An exposed β-strand edge poses a double problem for a binder: its backbone needs hydrogen-bond partners, while the side chains around it need a fit in shape and charge. The heat shock protein HSP20 from Syntrophoarchaeum presented such an edge to a nanobody.

Target sequence: MVDLPEEVFTTPPRDPIVDLFLADGEIHVTCELLGVDEESIHVCVKERTLVIHATGGMDIHTREIWLPVPVETDEIKKHYKNGVLEIILKQRSS

Starting nanobody: QVQLQESGGGLVQPGGSLRLSCAASGSTFSKYIMGWYRQDPGKGRELVALIQDPNIAMYAGSVKGRFTISRDNAKNTVYLEMSSLKPEDTAVYYCNATYYRSGGDDPDFWGQGTQVTVSS

Backbone model:
């Protein structure tokens, strides 16, 4: 990328933006995830940590996000569109 | 060990705005998940918002779209920008620091609390 726009050297050396909302017994996760192959996206929960792994081009993307409540590990819904990964986790019932 | 001091609470009319600040001293600030909880008398503390790093934030659904959490690791400070305040947001707001890499068994650190009152 010899003529990279200004944002490549200023775009995040940082991890992508992730927002989580806890509502109605669910955690709704929105993760900025640009430039990945949709089929490479793997999402799992290990203990209290949400793990997102994806690849695109020569890059590997991994994020670990702590969860303040326990969730059901077998009921993870995901949807990827327009560079945004949406994940729905169900809070484990008491 | 982390010491936390909240500021910015007060009395505001419904629909108003407040900015809470929490200054941290002691251990390395960047290792902690910082957050805000709130409590009515006689009830447990309710999560309002958490921030793991500047790009990972979590919110209670009841404050979605009205509150924004942020942190400035250079200033060891976490903020809660509150807008469109409602009477049900009235509570004592507590700053919290949690060290998540130990599996959650370490004690949390809490501030003394700052009162937010939303009333006409």
């Amino acid at each position: 990328m010899v003529d990279l726009p200004e944002e490549v050297f200023t775009t995040p050396p940082r991890d992508p933006i992730v927002d989580l909302f806890l509502a109605d017994g669910e955690i709704h996760v929105t993760c900025e995830l640009l430039g990945v192959d949709e089929e490479s996206i793997h999402v799992c929960v290990k203990e209290r940590t949400l793990v997102i792994h994806a690849t695109g081009g020569m890059d590997i993307h991994t994020r670990e996000i702590w969860l303040p409540v326990p969730v059901e590990t077998d009921e993870i819904k995901k949807h990827y569109k327009n560079g945004v990964l949406e994940i729905i986790l169900k809070q484990r019932s008491s | 060990q982390v010491q936390l001091q909240e500021s910015g609470g007060g009395l505001v009319q419904p629909g108003g705005s407040l900015r809470l600040s929490c200054a941290a001293s002691g251990s390395t600030f960047s290792k902690y998940i910082m957050g805000w909880y709130r409590q009515d008398p006689g009830k447990g503390r309710e999560l309002v918002a958490l921030i793991q790093d500047p790009n990972i934030a979590m919110y209670a659904g009841s404050v979605k779209g009205r509150f924004t959490i942020s942190r400035d690791n250079a200033k060891n400070t976490v903020y809660l920008e509150m807008s469109s305040l409602k009477p049900e947001d009235t509570a004592v707001y507590y700053c919290n620091a949690t060290y998540y890499r130990s599996g959650g068994d370490d004690p949390d650190f809490w501030g003394q609390g700052t009162q937010v009152t939303v009333s006409s």

All structures and effects on binding were computed predictions, not measurements. Residues are numbered sequentially along each chain, not by an antibody scheme.

Initially, nanobody residues Asn55, Ala57 and Tyr59 in CDR2, together with framework Gly61, paired with the target backbone at Val18, Leu20 and Leu22. The nanobody's Ile33, Leu50 and Tyr100 gathered around target Trp66. Each variant made two swaps in the template, the best nanobody so far, and replaced it only by ranking higher.

## Variant 1

Ile56 to Gln with Tyr59 to Met ranked far lower. Ile56 had rested against target Val18, Arg63 and Ile65, and Tyr59 against target Phe21. No reliable pose emerged, but placing a polar amide in a largely hydrophobic site was a plausible cost.

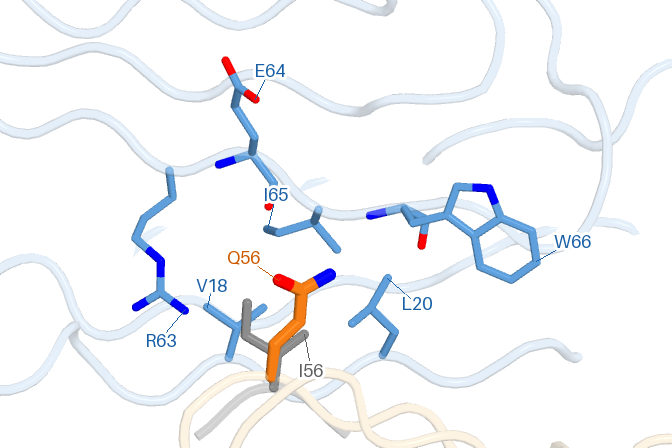
Ile56 to Gln, overlaid on the template pose near target Val18, Arg63 and Ile65, with the old side chain gray, the new one orange and target residues blue. Throughout, dashed lines are the polar contacts of just the one model drawn; the text goes by what most predictions agree on, which may be fewer bonds.

## Variant 2

Ile33 to Leu with Asn55 to Tyr was predicted to be severely damaging. Leu33 lost contact with target Trp66. Tyr55 kept the strand pairing but lay against target Asp15 instead of hydrogen-bonding to its backbone. Either loss could have mattered.

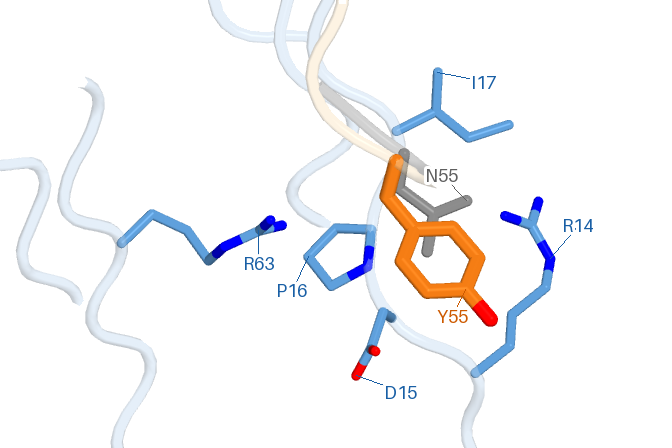
Asn55 to Tyr beside target Asp15, Pro16 and Ile17.

## Variant 3

Swapping Ile33 to Val and Asn55 to Leu lowered the ranking. Val33 still reached target Trp66, whereas Leu55, having no polar side-chain group, gave up the hydrogen bond to target Asp15. That made position 55 the likelier cause.

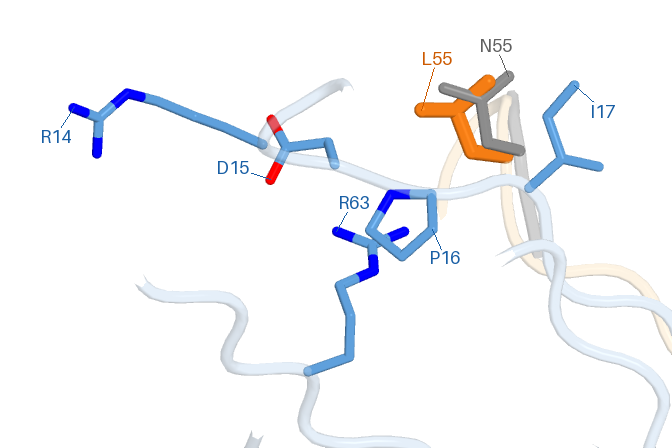
Asn55 to Leu beside target Asp15 and Ile17.

## Variant 4

Gln52 to Leu with Ala57 to Asn ranked far below the template. The complex could not be placed with confidence. Gln52 had hydrogen-bonded to the backbone of target Glu64 and Trp66, which a leucine side chain cannot do.

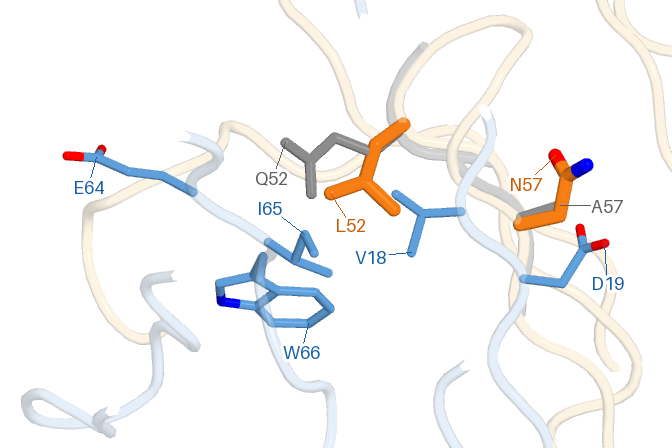
Gln52 to Leu and Ala57 to Asn, overlaid on the template pose near target Asp19, Glu64 and Trp66.

## Variant 5

Met58 to Leu with Tyr99 to Leu ranked higher and became the template. Leu58 kept target Leu20 and Pro68 but no longer reached Leu22 or Ile27. Position 99 had no steady partner before or after. Leucine's lower flexibility may have helped, although the contacts did not explain the gain.

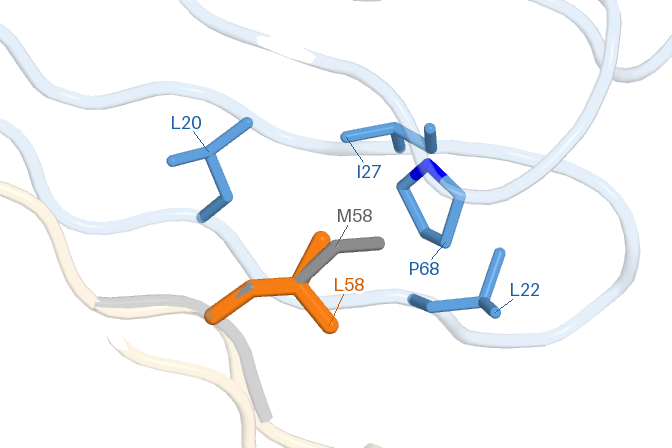
Met58 to Leu among target Leu20, Leu22, Ile27 and Pro68.

## Variant 6

Gln52 to Glu with Ala57 to Met was predicted to be highly damaging. Met57 preserved the strand pairing. Glu52 kept a bond to the backbone of target Trp66 but lost the one to Glu64, perhaps because a carboxylate, unlike an amide, cannot donate hydrogen bonds.

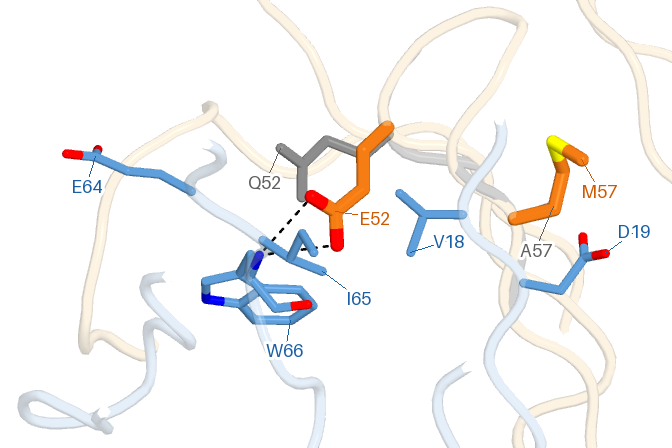
Gln52 to Glu and Ala57 to Met near target Val18, Glu64 and Trp66.

## Variant 7

With Leu58 to Tyr and Asp106 to Pro, the design ranked much lower. Tyr58 added contacts with target Ile65 and Trp66, but nanobody Leu50 lost Trp66, and position 106 no longer grazed it. The larger ring may have crowded its neighbor, or proline may have distorted CDR3.

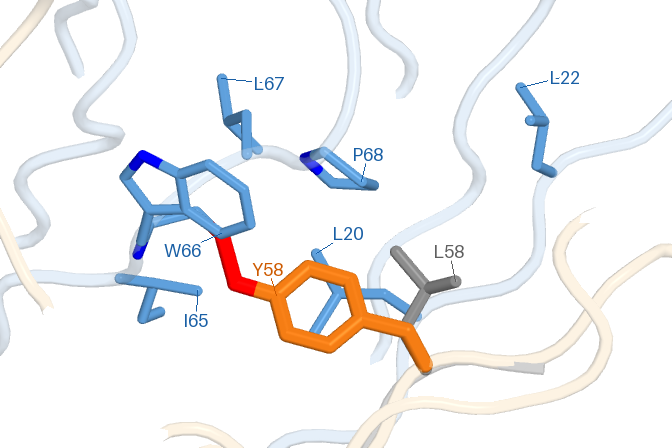
Leu58 to Tyr among target Leu20, Ile65, Trp66 and Pro68.

## Variant 8

Gln52 to Leu with Leu58 to Ile fell far down the ranking. Its pose was uncertain. Removing the amide at 52 was again a suspect, while β-branching at 58 may have fitted poorly against target Leu20 and Pro68.

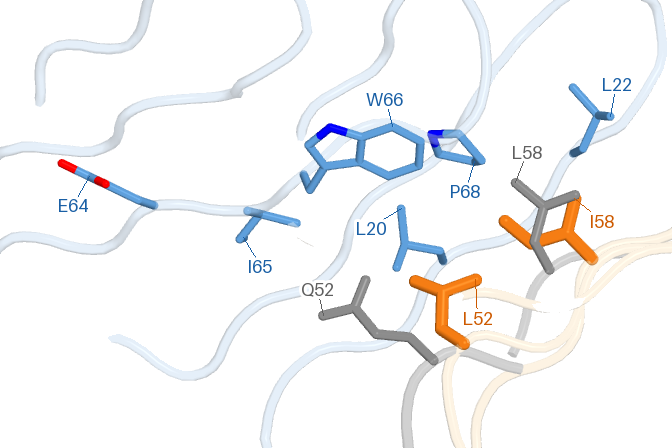
Leu58 to Ile and Gln52 to Leu near target Leu20, Trp66 and Pro68.

## Variant 9

For Gln52 to Glu with Leu99 to Tyr, the predicted damage was large. No dependable pose was found. Since position 99 had made no steady contact, suspicion fell on the charge introduced beside the target backbone, though an indirect CDR3 effect remained possible.

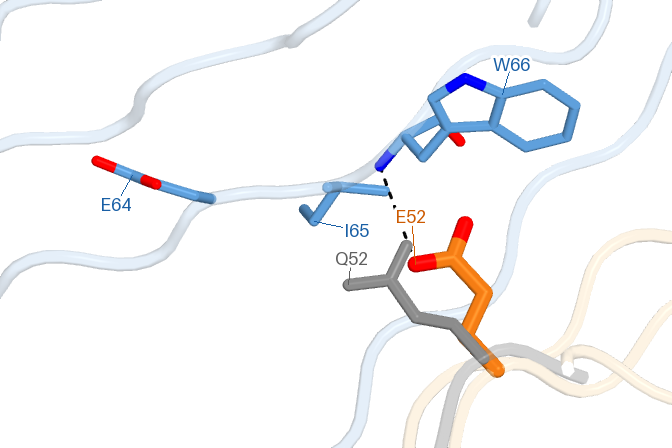
Gln52 to Glu with target Glu64, Ile65 and Trp66.

## Variant 10

Leu50 to Trp with Asp53 to Asn ranked lower. Trp50 retained target Trp66 and Pro68, but neutral Asn53 lost the salt bridge to target Arg63. Nanobody Leu47 and Ile56 also parted from target Pro68 and Arg63, respectively, so both bulk and lost charge may have contributed.

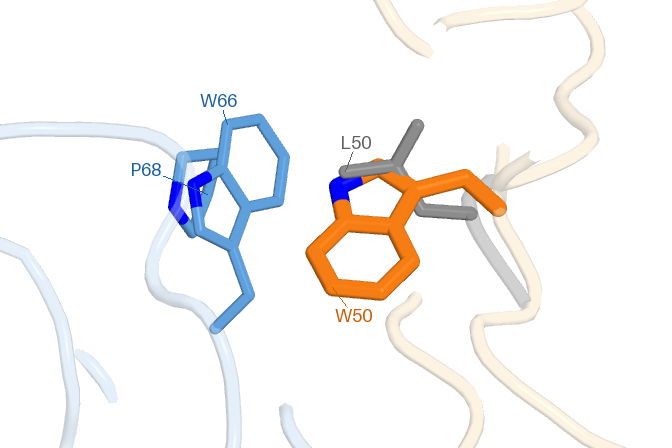
Leu50 to Trp beside target Trp66 and Pro68.

## Variant 11

Asn55 to Glu with Tyr59 to Thr was predicted to be strongly damaging. Without a trustworthy pose, the cause was conjectural: Glu55 could have been repelled by target Asp15, and Thr59 lacked the ring that had covered target Phe21.

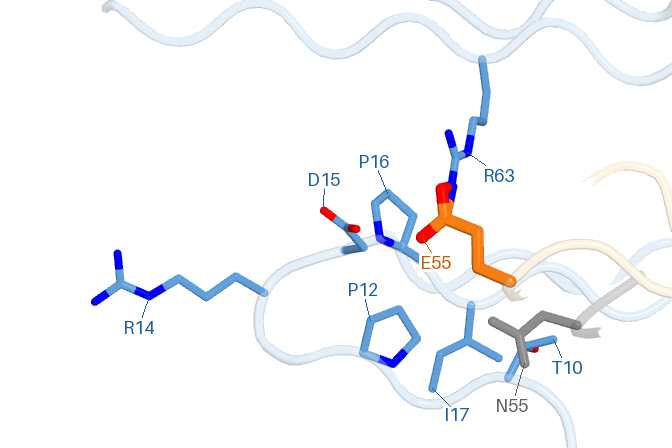
Asn55 to Glu with target Asp15, Ile17 and Arg63.

## Variant 12

Combining Ala57 to Pro with Leu58 to Met gave a far lower rank. Proline has no backbone NH, and the pairing with target Val18 disappeared. Met58 touched target Phe21 while nanobody Tyr59 lost it. A new salt bridge from nanobody Lys64 to target Asp19 apparently could not compensate.

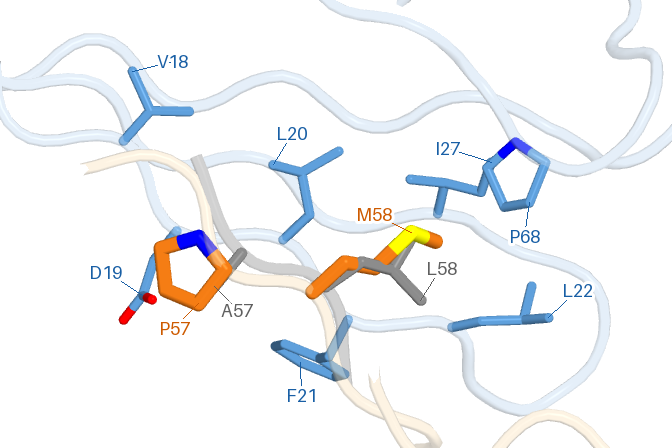
Leu58 to Met and Ala57 to Pro along target Val18, Leu20 and Phe21.

## Variant 13

Ile33 to Val with Tyr100 to Pro was predicted to be advantageous, and both swaps were carried forward. Both new residues touched target Trp66. Tyr100's hydrogen bond to target Thr49 vanished, but nanobody Thr98 and Asp106 closed on Trp66, the latter adding a hydrogen bond. Proline may have reshaped CDR3, though neither swap was tested alone.

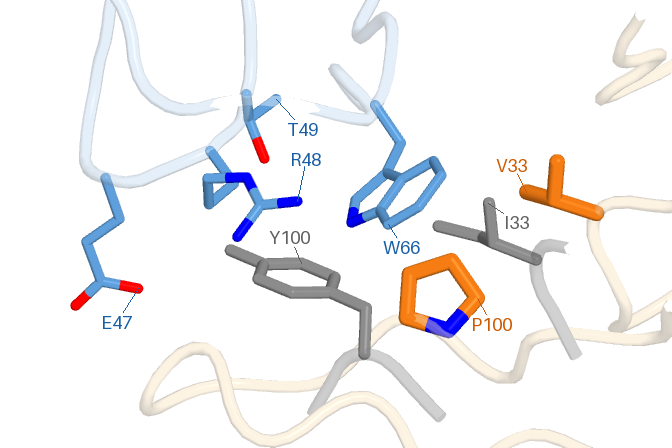
Tyr100 to Pro and Ile33 to Val near target Thr49 and Trp66.

## Variant 14

Ala57 to Arg with Pro107 to Leu ranked higher and replaced the template. Arg57 kept the strand pairing and added a salt bridge to target Asp19. Position 107 still had no steady contact, but neighboring Asp106 left target Trp66 for a salt bridge with target Arg48. Nanobody Gln52 exchanged its bond to target Glu64 for packing against Trp66. Either new charge pair could have supplied the gain.

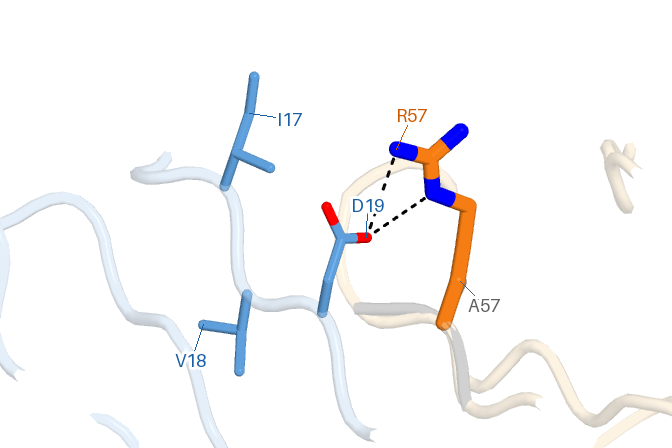
Ala57 to Arg beside target Ile17, Val18 and Asp19.

## Variant 15

Asp53 to Glu with Leu58 to Met was predicted to be tolerated, ranking about level with the template, which was retained. Glu53 lost the salt bridge to target Arg63 despite keeping its charge, while Met58 regained target Leu22 and Ile27. These effects may have canceled, or both been small.

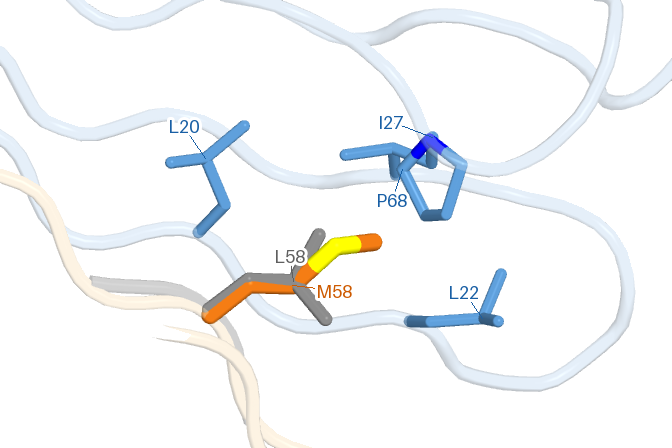
Leu58 to Met among target Leu20, Leu22, Ile27 and Pro68.

## Variant 16

Val33 to Leu with Ile56 to Phe ranked far lower. The model gave no convincing pose. Phenylalanine may have been too bulky for the space between target Val18, Arg63 and Ile65, and leucine at 33 had already missed target Trp66 in variant 2.

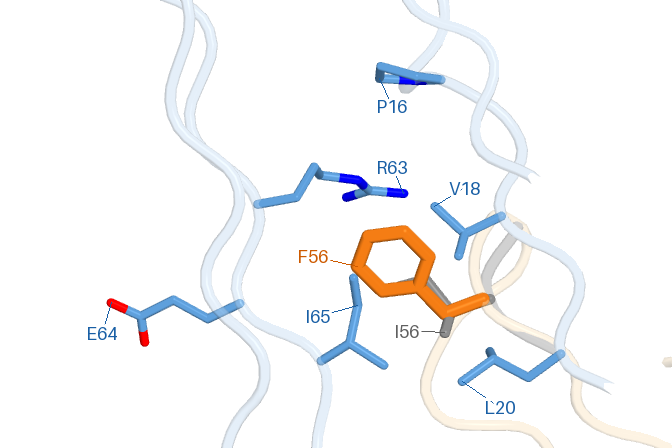
Ile56 to Phe, overlaid on the template pose near target Val18, Arg63 and Ile65.

## Variant 17

Asn55 to Thr with Ile56 to Met was predicted to be damaging. Thr55 hydrogen-bonded to target Arg63 and the Pro16 backbone instead of Asp15. Met56 kept target Val18 and Ile65 but lost Arg63, so poorer packing may have outweighed the new polar contacts.

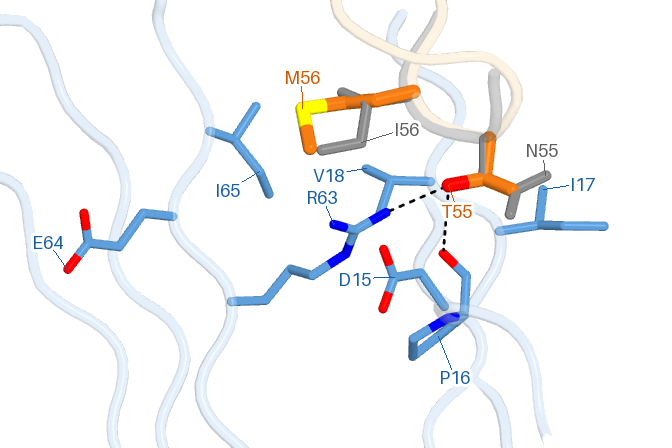
Asn55 to Thr and Ile56 to Met near target Pro16, Val18, Arg63 and Ile65.

## Variant 18

After Asn55 to Ile and Tyr59 to Glu, the rank dropped sharply. Ile55 paired with the backbone of target Ile17 rather than Val18, suggesting local slippage, and nanobody Asp106 lost target Arg48. Glu59 kept its contacts but set a charge against hydrophobic target Phe21.

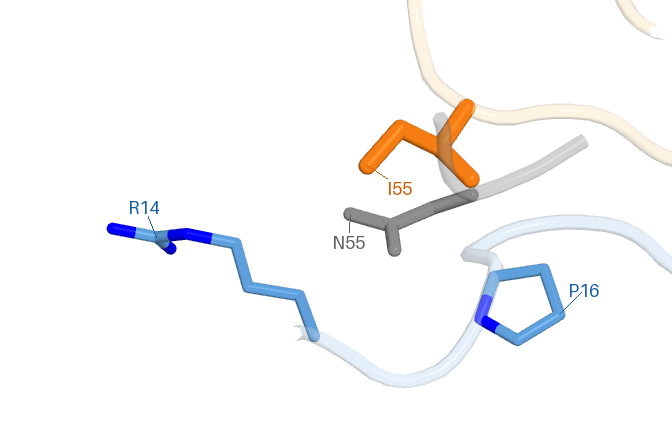
Asn55 to Ile near target Arg14 and Pro16, with the template overlaid on the new pose.

## Variant 19

Leu50 to Met with Asn55 to Ser ranked about the same and was not adopted. Met50 reached target Trp66 as well as Pro68. Ser55 kept the strand pairing and hydrogen-bonded to target Arg63 in place of Asp15, possibly an even exchange.

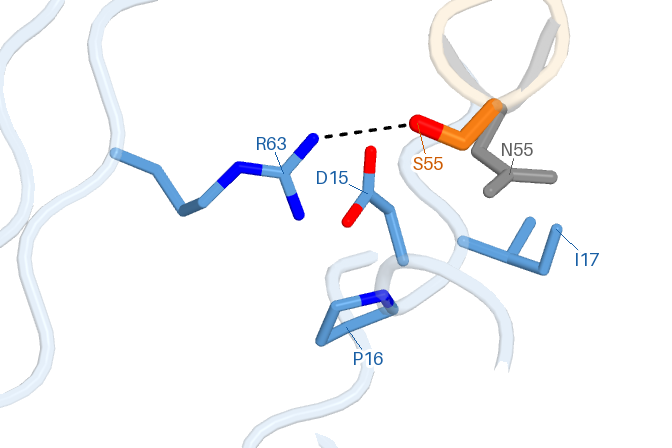
Asn55 to Ser beside target Asp15, Ile17 and Arg63.

## The final design

Variant 14 was the best overall and ranked far above the start. It carried Ile33 to Val, Ala57 to Arg, Met58 to Leu, Tyr99 to Leu, Tyr100 to Pro and Pro107 to Leu, and its interface was predicted with confidence.

Final nanobody: QVQLQESGGGLVQPGGSLRLSCAASGSTFSKYVMGWYRQDPGKGRELVALIQDPNIRLYAGSVKGRFTISRDNAKNTVYLEMSSLKPEDTAVYYCNATLPRSGGDDLDFWGQGTQVTVSS

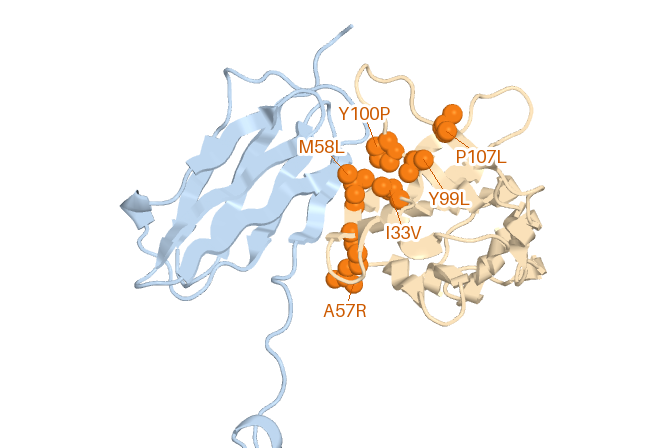
The final complex, with the target pale blue, the nanobody pale orange and side chains that differ from the start as orange spheres.

The predictions favored an unbroken binder strand paired with target Val18, Leu20 and Leu22. Its preferred supports were the amide of Gln52, a small polar residue at 55, aliphatic Ile56, leucine or methionine at 58, and aromatic Tyr59 against target Phe21. Compact Val33 and Pro100 suited target Trp66, while binder Asp53, Arg57 and Asp106 complemented target Arg63, Asp19 and Arg48, respectively, although the first pair appeared dispensable.

Because swaps came in pairs, individual preferences remained inferences. Within that limit, the predictions argued against proline at binder position 57, leucine or glutamate at 52, leucine at 33, hydrophobic or acidic residues at 55, aromatic bulk at 50, 56 or 58, and removing the ring at 59.